Biochemist: Which surface does the binder cover? The target is an ABC-type transport auxiliary lipoprotein component domain-containing protein from Verrucomicrobiota.

Target: MPDLSFEKSKEPHPLPYRIKVRNSGVSAPFEGKSFVYRLPDDQWEKDFYNEWFAYPRDMITDSCISALIQTGNFISITSEDSLMEADYYLEGRLLESYLDRRNSNHLQSVLKIRWMLIDYQSPRKGNSSEENWARTYEEITSLQSNQVEDYVASTGTGLKKILHQLVMDLNQQISSKLQQ

Starting minibinder, 94 residues: GLSLDEVIKKVIKLIKKLIKKFEKKDSPHAKKIAKRLKEIKKRLEEILAMDKKFEKKRRKKFKKLMAQFKAYFGLKIDKEELKKIMKVVRKLKD

Folding the sequences together gives this model.
Amino acid sequence: MPDLSFEKSKEPHPLPYRIKVRNSGVSAPFEGKSFVYRLPDDQWEKDFYNEWFAYPRDMITDSCISALIQTGNFISITSEDSLMEADYYLEGRLLESYLDRRNSNHLQSVLKIRWMLIDYQSPRKGNSSEENWARTYEEITSLQSNQVEDYVASTGTGLKKILHQLVMDLNQQISSKLQQ
Amino acid sequence: GLSLDEVIKKVIKLIKKLIKKFEKKDSPHAKKIAKRLKEIKKRLEEILAMDKKFEKKRRKKFKKLMAQFKAYFGLKIDKEELKKIMKVVRKLKD
């Protein structure tokens, strides 16, 4: 399996901004720990025997925090439970997390997450026409076999790819706001 | 190759070191990671305790657990520490 770990930024100084990652939202079909399968003819199934170790929404929240800490682009990364103040809030919403079994010869892990960046002081009186930024990320990763372990591994790969792009996008977005 | 019990015991030792590392950090995020590592350790101990007559089932549980470990913790722990743990997992004799 390729190594998708996050490298620390080579930028000389972290941006002087504190980011608090809020607990992620999740679309109702995916809020439990059960694996969700997409089947032919618009059918969906939950697996009663195989579950994620942690809630998928927690997985994306915690992994996002760890990715941001590891890259070191910002002076402070905290979770919602922290009492520390922040300049930006980052909130994810797990839209889809499922094993696509519509083609039994080509199984795929589907992961779709929306991330929103909220300037803590951006909503001022009558000036809410949006300092906020959001982007939806989707990764579809083919399984190497029909084994449960490969669905888990493929989903992990997809999440790493989404977070890699997210970190780059956040860096760009927050840097561009310094020009405003 | 190593037996399942030998691999599990080695993985538990490595996870214990990670737990201590994260417990020392002064952040809610690090405390949550440590708690999750303790949950993995507990599940590994449960597999060790299973009747060895069910070795095929024990191995399946172990493989599934370690796949989830890699997926969940691969984004949260140092790359070299993850590699060390997964290297031990690969020593499991078929």

Structural biologist: Mainly through helices 2 and 3, it covers the target's loop around F53, the helical stretches D58 to Q70 and V148 to K160, and the N-terminal tail. Nothing here is measured; structures and outcomes alike are computed.

Biochemist: Suppose I claim that the binder mutation K70Y improves predicted binding. Do you agree?

Structural biologist: I agree. The lysine, on helix 3, only grazes target M1. Tyrosine lies against target M1, P2 and L4 and hydrogen-bonds to the P2 backbone, so its ring probably gives that nonpolar tail a surface to settle on. K70Y becomes the baseline, the best design so far and the starting point for the next trial.

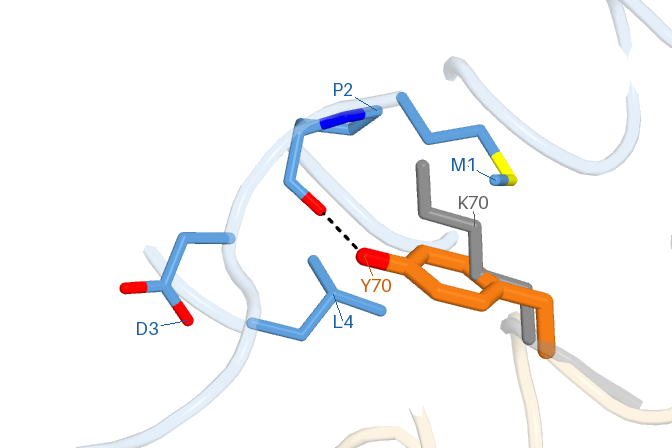
K70Y beside target M1, P2, D3 and L4, with the old side chain gray, the new one orange and target residues blue. Here and below, any dashes link polar atoms that lie close in one sampled model; the text counts only contacts that most of the models share.

Biochemist: Is L75R predicted to give a better binder?

Structural biologist: No, a far worse one. This helix 3 leucine sits among target L4, F6, L159 and K160. The variant cannot be placed reliably, but I infer that a positive charge suits neither the hydrophobic patch nor its lysine.

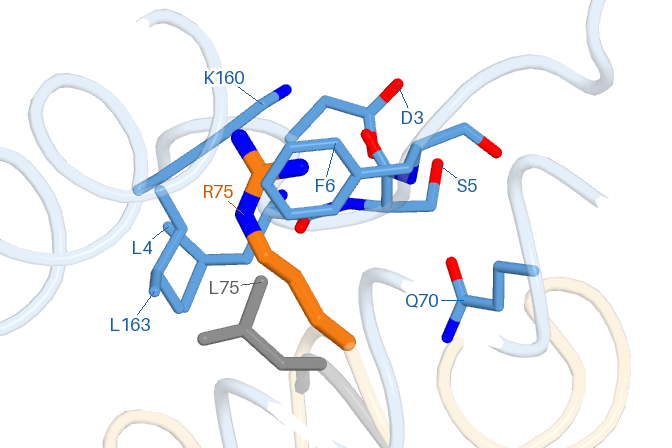
L75R overlaid on the baseline pose, near target L4, F6, Q70 and K160.

Biochemist: Would L75V make a stronger or weaker binder?

Structural biologist: Stronger, by prediction. Valine keeps target L4 and F6 and the backbone hydrogen bond to target Q70, trading L159 and K160 for S63. Binder A67 and A71 now meet target V152, and Y70 reaches target A153, so helix 3 may seat better. The baseline becomes K70Y+L75V.

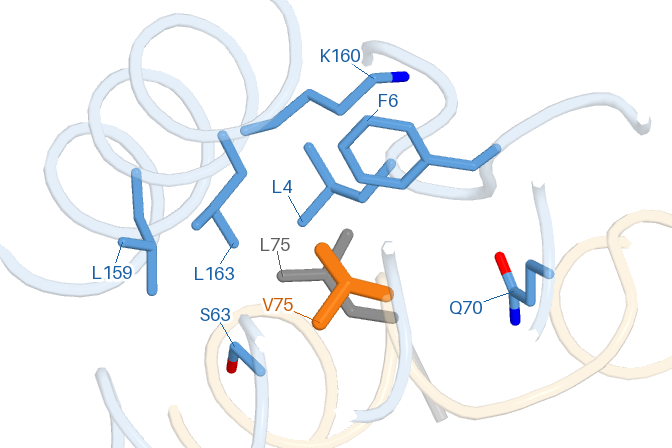
L75V among target L4, F6, S63, Q70, L159 and K160.

Biochemist: Rate Q68F: helps, hurts or neutral?

Structural biologist: It is predicted to hurt badly. From helix 3, glutamine hydrogen-bonds to the backbone of target E51 and F53 while touching W52 and V152. No dependable pose emerges with phenylalanine, whose inability to form those bonds is a likely cause.

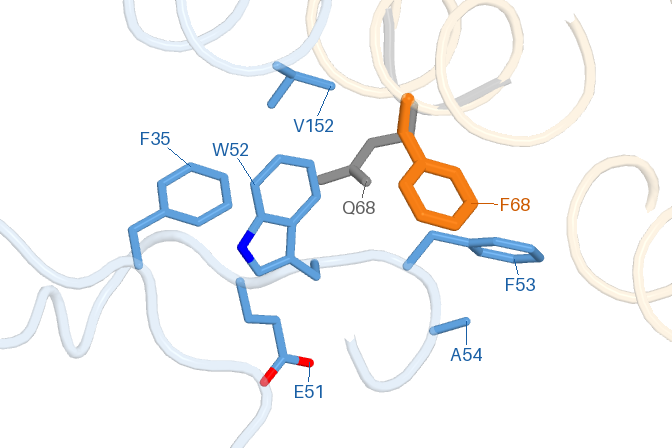
Q68F overlaid on the baseline pose, near target E51, W52, F53 and V152.

Biochemist: What should Y72L do to target engagement?

Structural biologist: Probably weaken it greatly. This helix 3 tyrosine contacts target F53, A54 and M59 and hydrogen-bonds to D62. The variant's placement is uncertain, but leucine lacks both the ring and the hydroxyl that seem to suit this partly polar site.

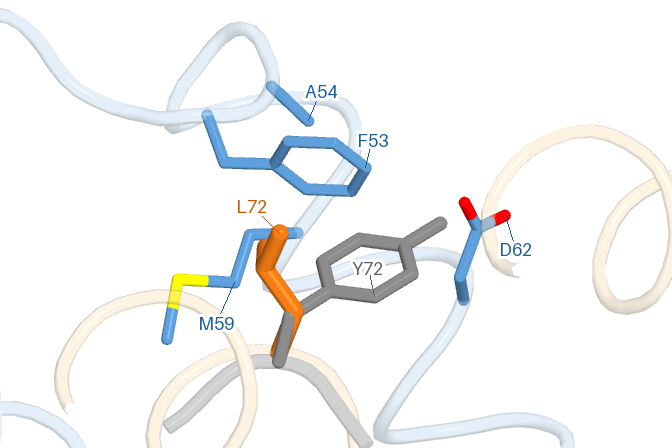
Y72L overlaid on the baseline pose, near target F53, A54, M59 and D62.

Biochemist: Does K64L gain or lose affinity?

Structural biologist: Neither; predicted affinity is about the same. On helix 3, leucine gives up lysine's hydrogen bond to target N50 but rests against F35, N50 and V148. New packing may offset the loss. The baseline keeps lysine.

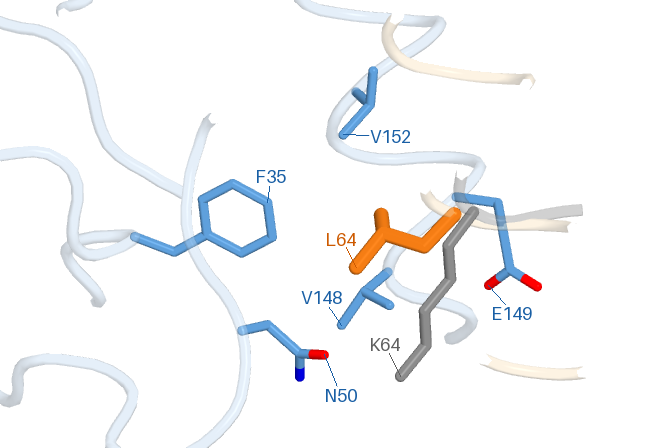
K64L beside target F35, N50 and V148.

Biochemist: Say I claim K61M binds better. Agree or disagree?

Structural biologist: Disagree; it is predicted to be about equal. Although the position is on helix 3, neither side chain makes a lasting contact with the target, which probably explains the indifference.

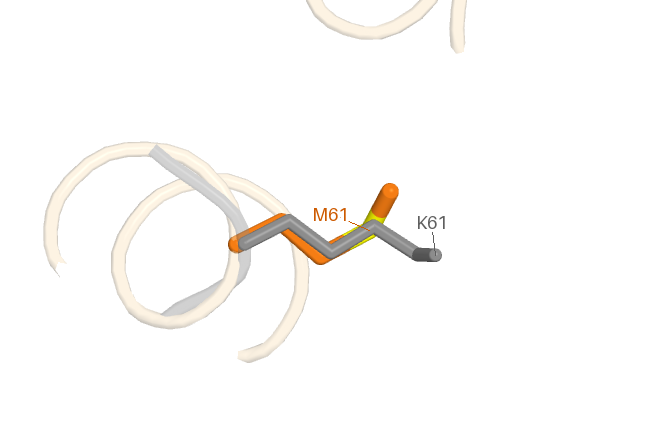
K61M, with no target residue close enough to be drawn.

Biochemist: Is the I40F variant predicted to be the better binder?

Structural biologist: No, comparable. Both side chains reach from helix 2 to target F53, and the larger ring finds no additional partner. Either hydrophobic group seems adequate.

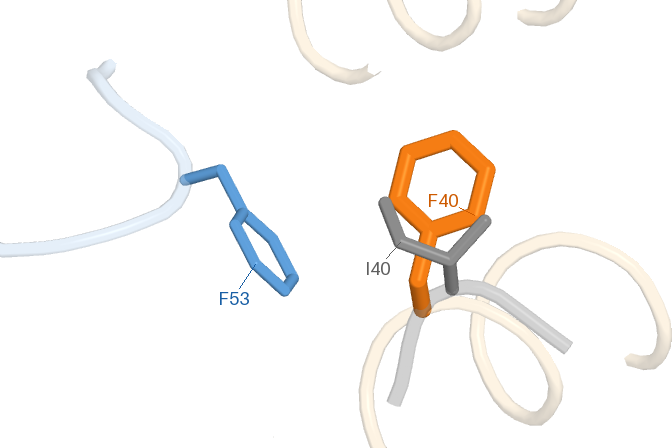
I40F beside target F53.

Biochemist: With A71G, would you expect stronger or weaker binding?

Structural biologist: I expect much weaker binding. Alanine's methyl group on helix 3 rests on target V152, which glycine hardly reaches. Binder A67 and Q68 also lose V152, and Y70 loses target A153. Glycine may both leave a gap and loosen the helix.

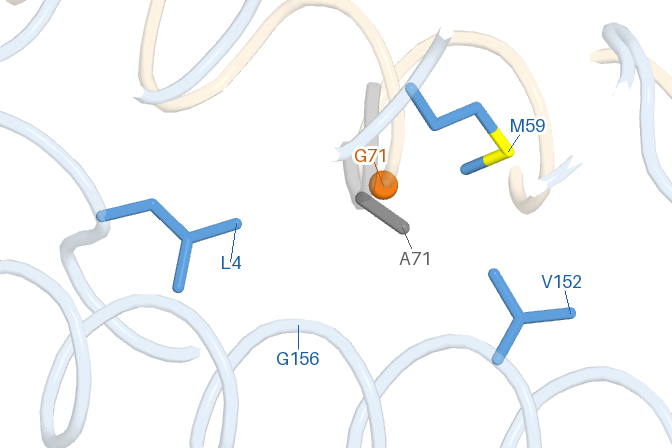
A71G among target L4, M59, V152 and G156.

Biochemist: Does R36H help, hurt or do neither?

Structural biologist: It hurts severely in the prediction. Arginine on helix 2 lies against target F53 and forms a salt bridge with D58. Histidine, shorter and mostly uncharged, keeps only F53, pointing to the lost charge pair as the cause.

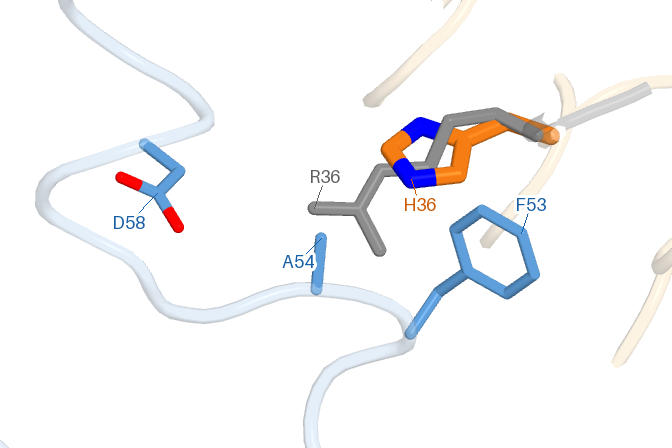
R36H beside target F53, A54 and D58.

Biochemist: Predict the consequence of V75Y for engagement.

Structural biologist: Probably no change. Tyrosine adds target S66, A67 and L163, and a hydrogen bond to S63 replaces the one to Q70. However, binder Y70 and A71 lose target A153 and V152, so gains and losses may cancel. Valine stays.

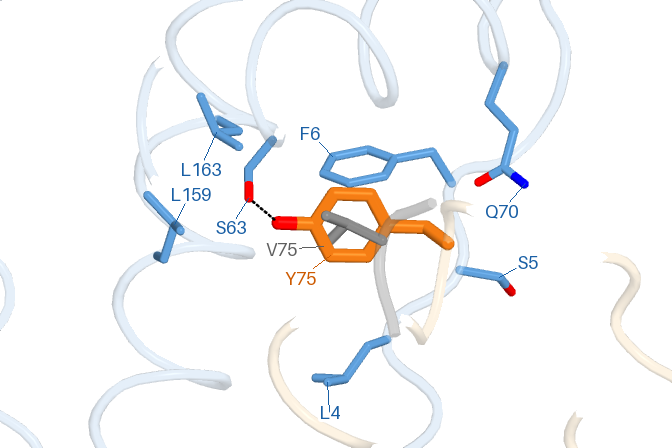
V75Y among target L4, F6, S63, Q70 and L163.

Biochemist: Tell me whether K63R gains or loses affinity.

Structural biologist: Neither, as modelled. The helix 3 lysine only brushes target E149, whereas arginine settles against it and forms a salt bridge. The contacts don't explain why that brings no benefit.

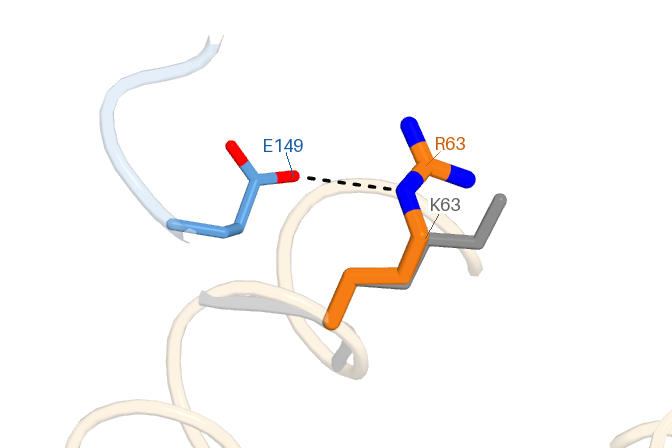
K63R beside target E149.

Biochemist: My claim is that I77R binds better than the baseline. Do you agree?

Structural biologist: I disagree; predicted binding is far worse. This isoleucine, in a binder loop, just skims target S5 and Q70, and the variant has no trustworthy pose. Such light contacts don't account for so large a loss.

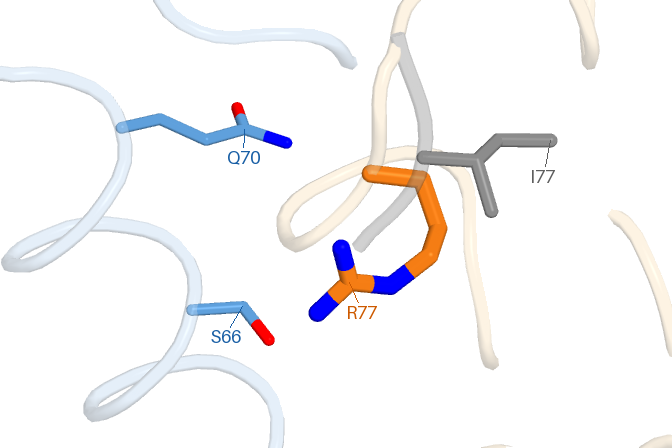
I77R overlaid on the baseline pose, near target S66 and Q70.

Biochemist: Is Y70R predicted to bind better?

Structural biologist: No, worse. Tyrosine's packing with target M1, P2, L4 and A153 disappears, along with its hydrogen bond, and arginine finds no stable partner. Since lysine also fares worse here, the tail seems to prefer a ring to a flexible, charged chain.

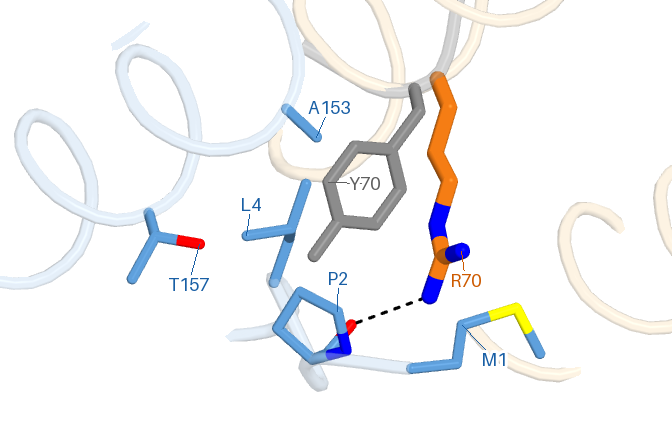
Y70R beside target M1, P2, L4 and A153.

Biochemist: Would you call V75I stronger or weaker?

Structural biologist: Neither; the prediction is comparable. Isoleucine keeps valine's partners and adds target A67, L159 and K160, so touching more need not help. Leucine also reaches the latter two yet trails valine, suggesting that shape matters beyond size.

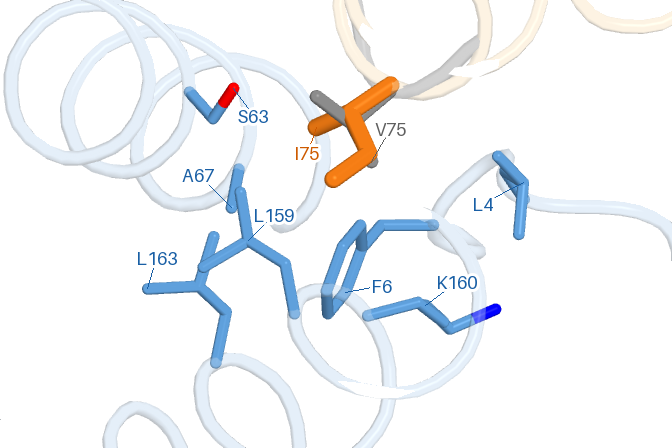
V75I among target L4, F6, S63, A67, L159 and K160.

Biochemist: How do you rate Y72V: helpful, harmful or neutral?

Structural biologist: Very harmful to predicted binding. As with leucine, no reliable pose emerges. Valine presumably cannot span target F53 to M59, and its side chain cannot hydrogen-bond to D62. Neither trial separates the ring's contribution from the hydroxyl's.

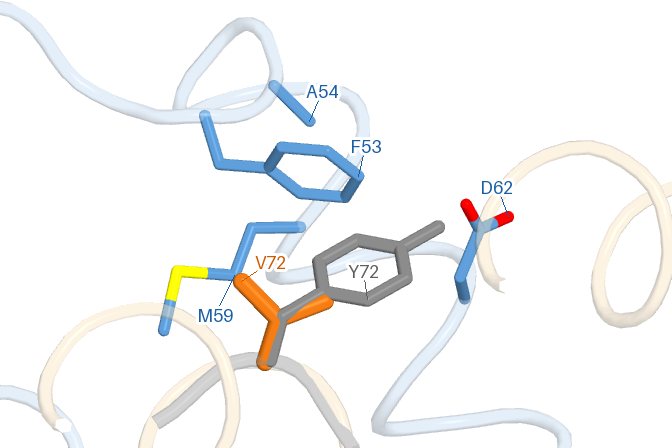
Y72V overlaid on the baseline pose, near target F53, A54, M59 and D62.

Biochemist: What do you predict for engagement with M86F?

Structural biologist: Probably no change. Methionine on helix 4 touches target M1, and phenylalanine does likewise. The tip of the tail apparently accepts either nonpolar group.

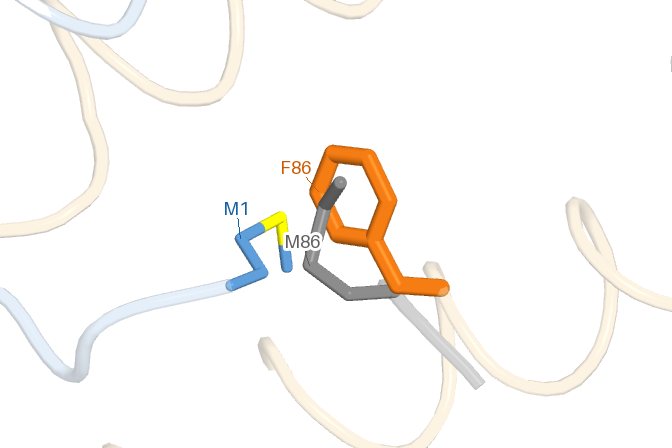
M86F beside target M1.

Biochemist: Is affinity gained or lost with K64T?

Structural biologist: Neither; computed affinity is about level. Threonine touches target F35, giving up V148 and the hydrogen bond to N50, while binder R43 gains a salt bridge to target E51 amid other shifts. Together with K64L, this suggests the N50 bond is dispensable.

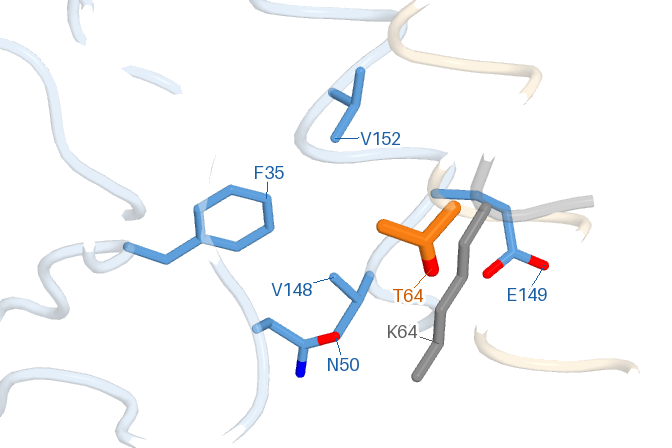
K64T beside target F35, N50 and V148.

Biochemist: Which design comes out best overall?

Structural biologist: K70Y+L75V, which has a confidently modelled interface and is predicted to bind far better than the start.

Its sequence: GLSLDEVIKKVIKLIKKLIKKFEKKDSPHAKKIAKRLKEIKKRLEEILAMDKKFEKKRRKKFKKLMAQFYAYFGVKIDKEELKKIMKVVRKLKD

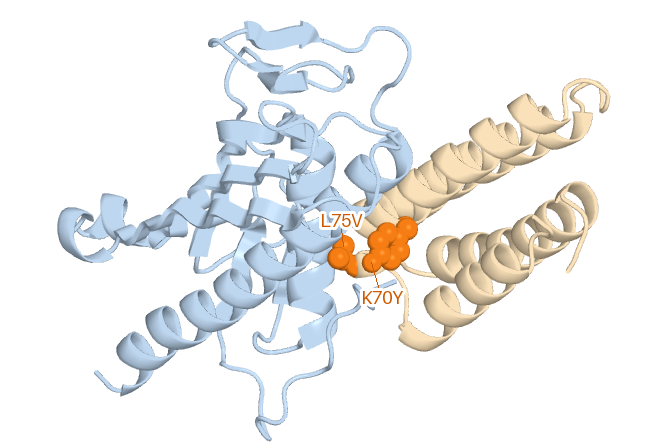
The whole final complex, with the target pale blue, the binder pale orange and the K70Y+L75V side chains as orange spheres.

Biochemist: So what does this target want from a binder?

Structural biologist: The predictions favor an interface carried by binder helix 3: tyrosine at 70 against the target's tail, glutamine at 68 bonding to its loop backbone, alanine at 71 on target V152, and tyrosine at 72 reaching target D62. Binder position 75 suits an uncharged side chain with hydrophobic surface, with valine, isoleucine and tyrosine about equal. Helix 2 contributes R36, paired with target D58.

Binder positions 40, 61, 63, 64 and 86 tolerate the mutations tried, without gain. The predictions argue against arginine at 70, 75 or 77, glycine at 71, and replacements that remove the polar bonds at 36, 68 or 72.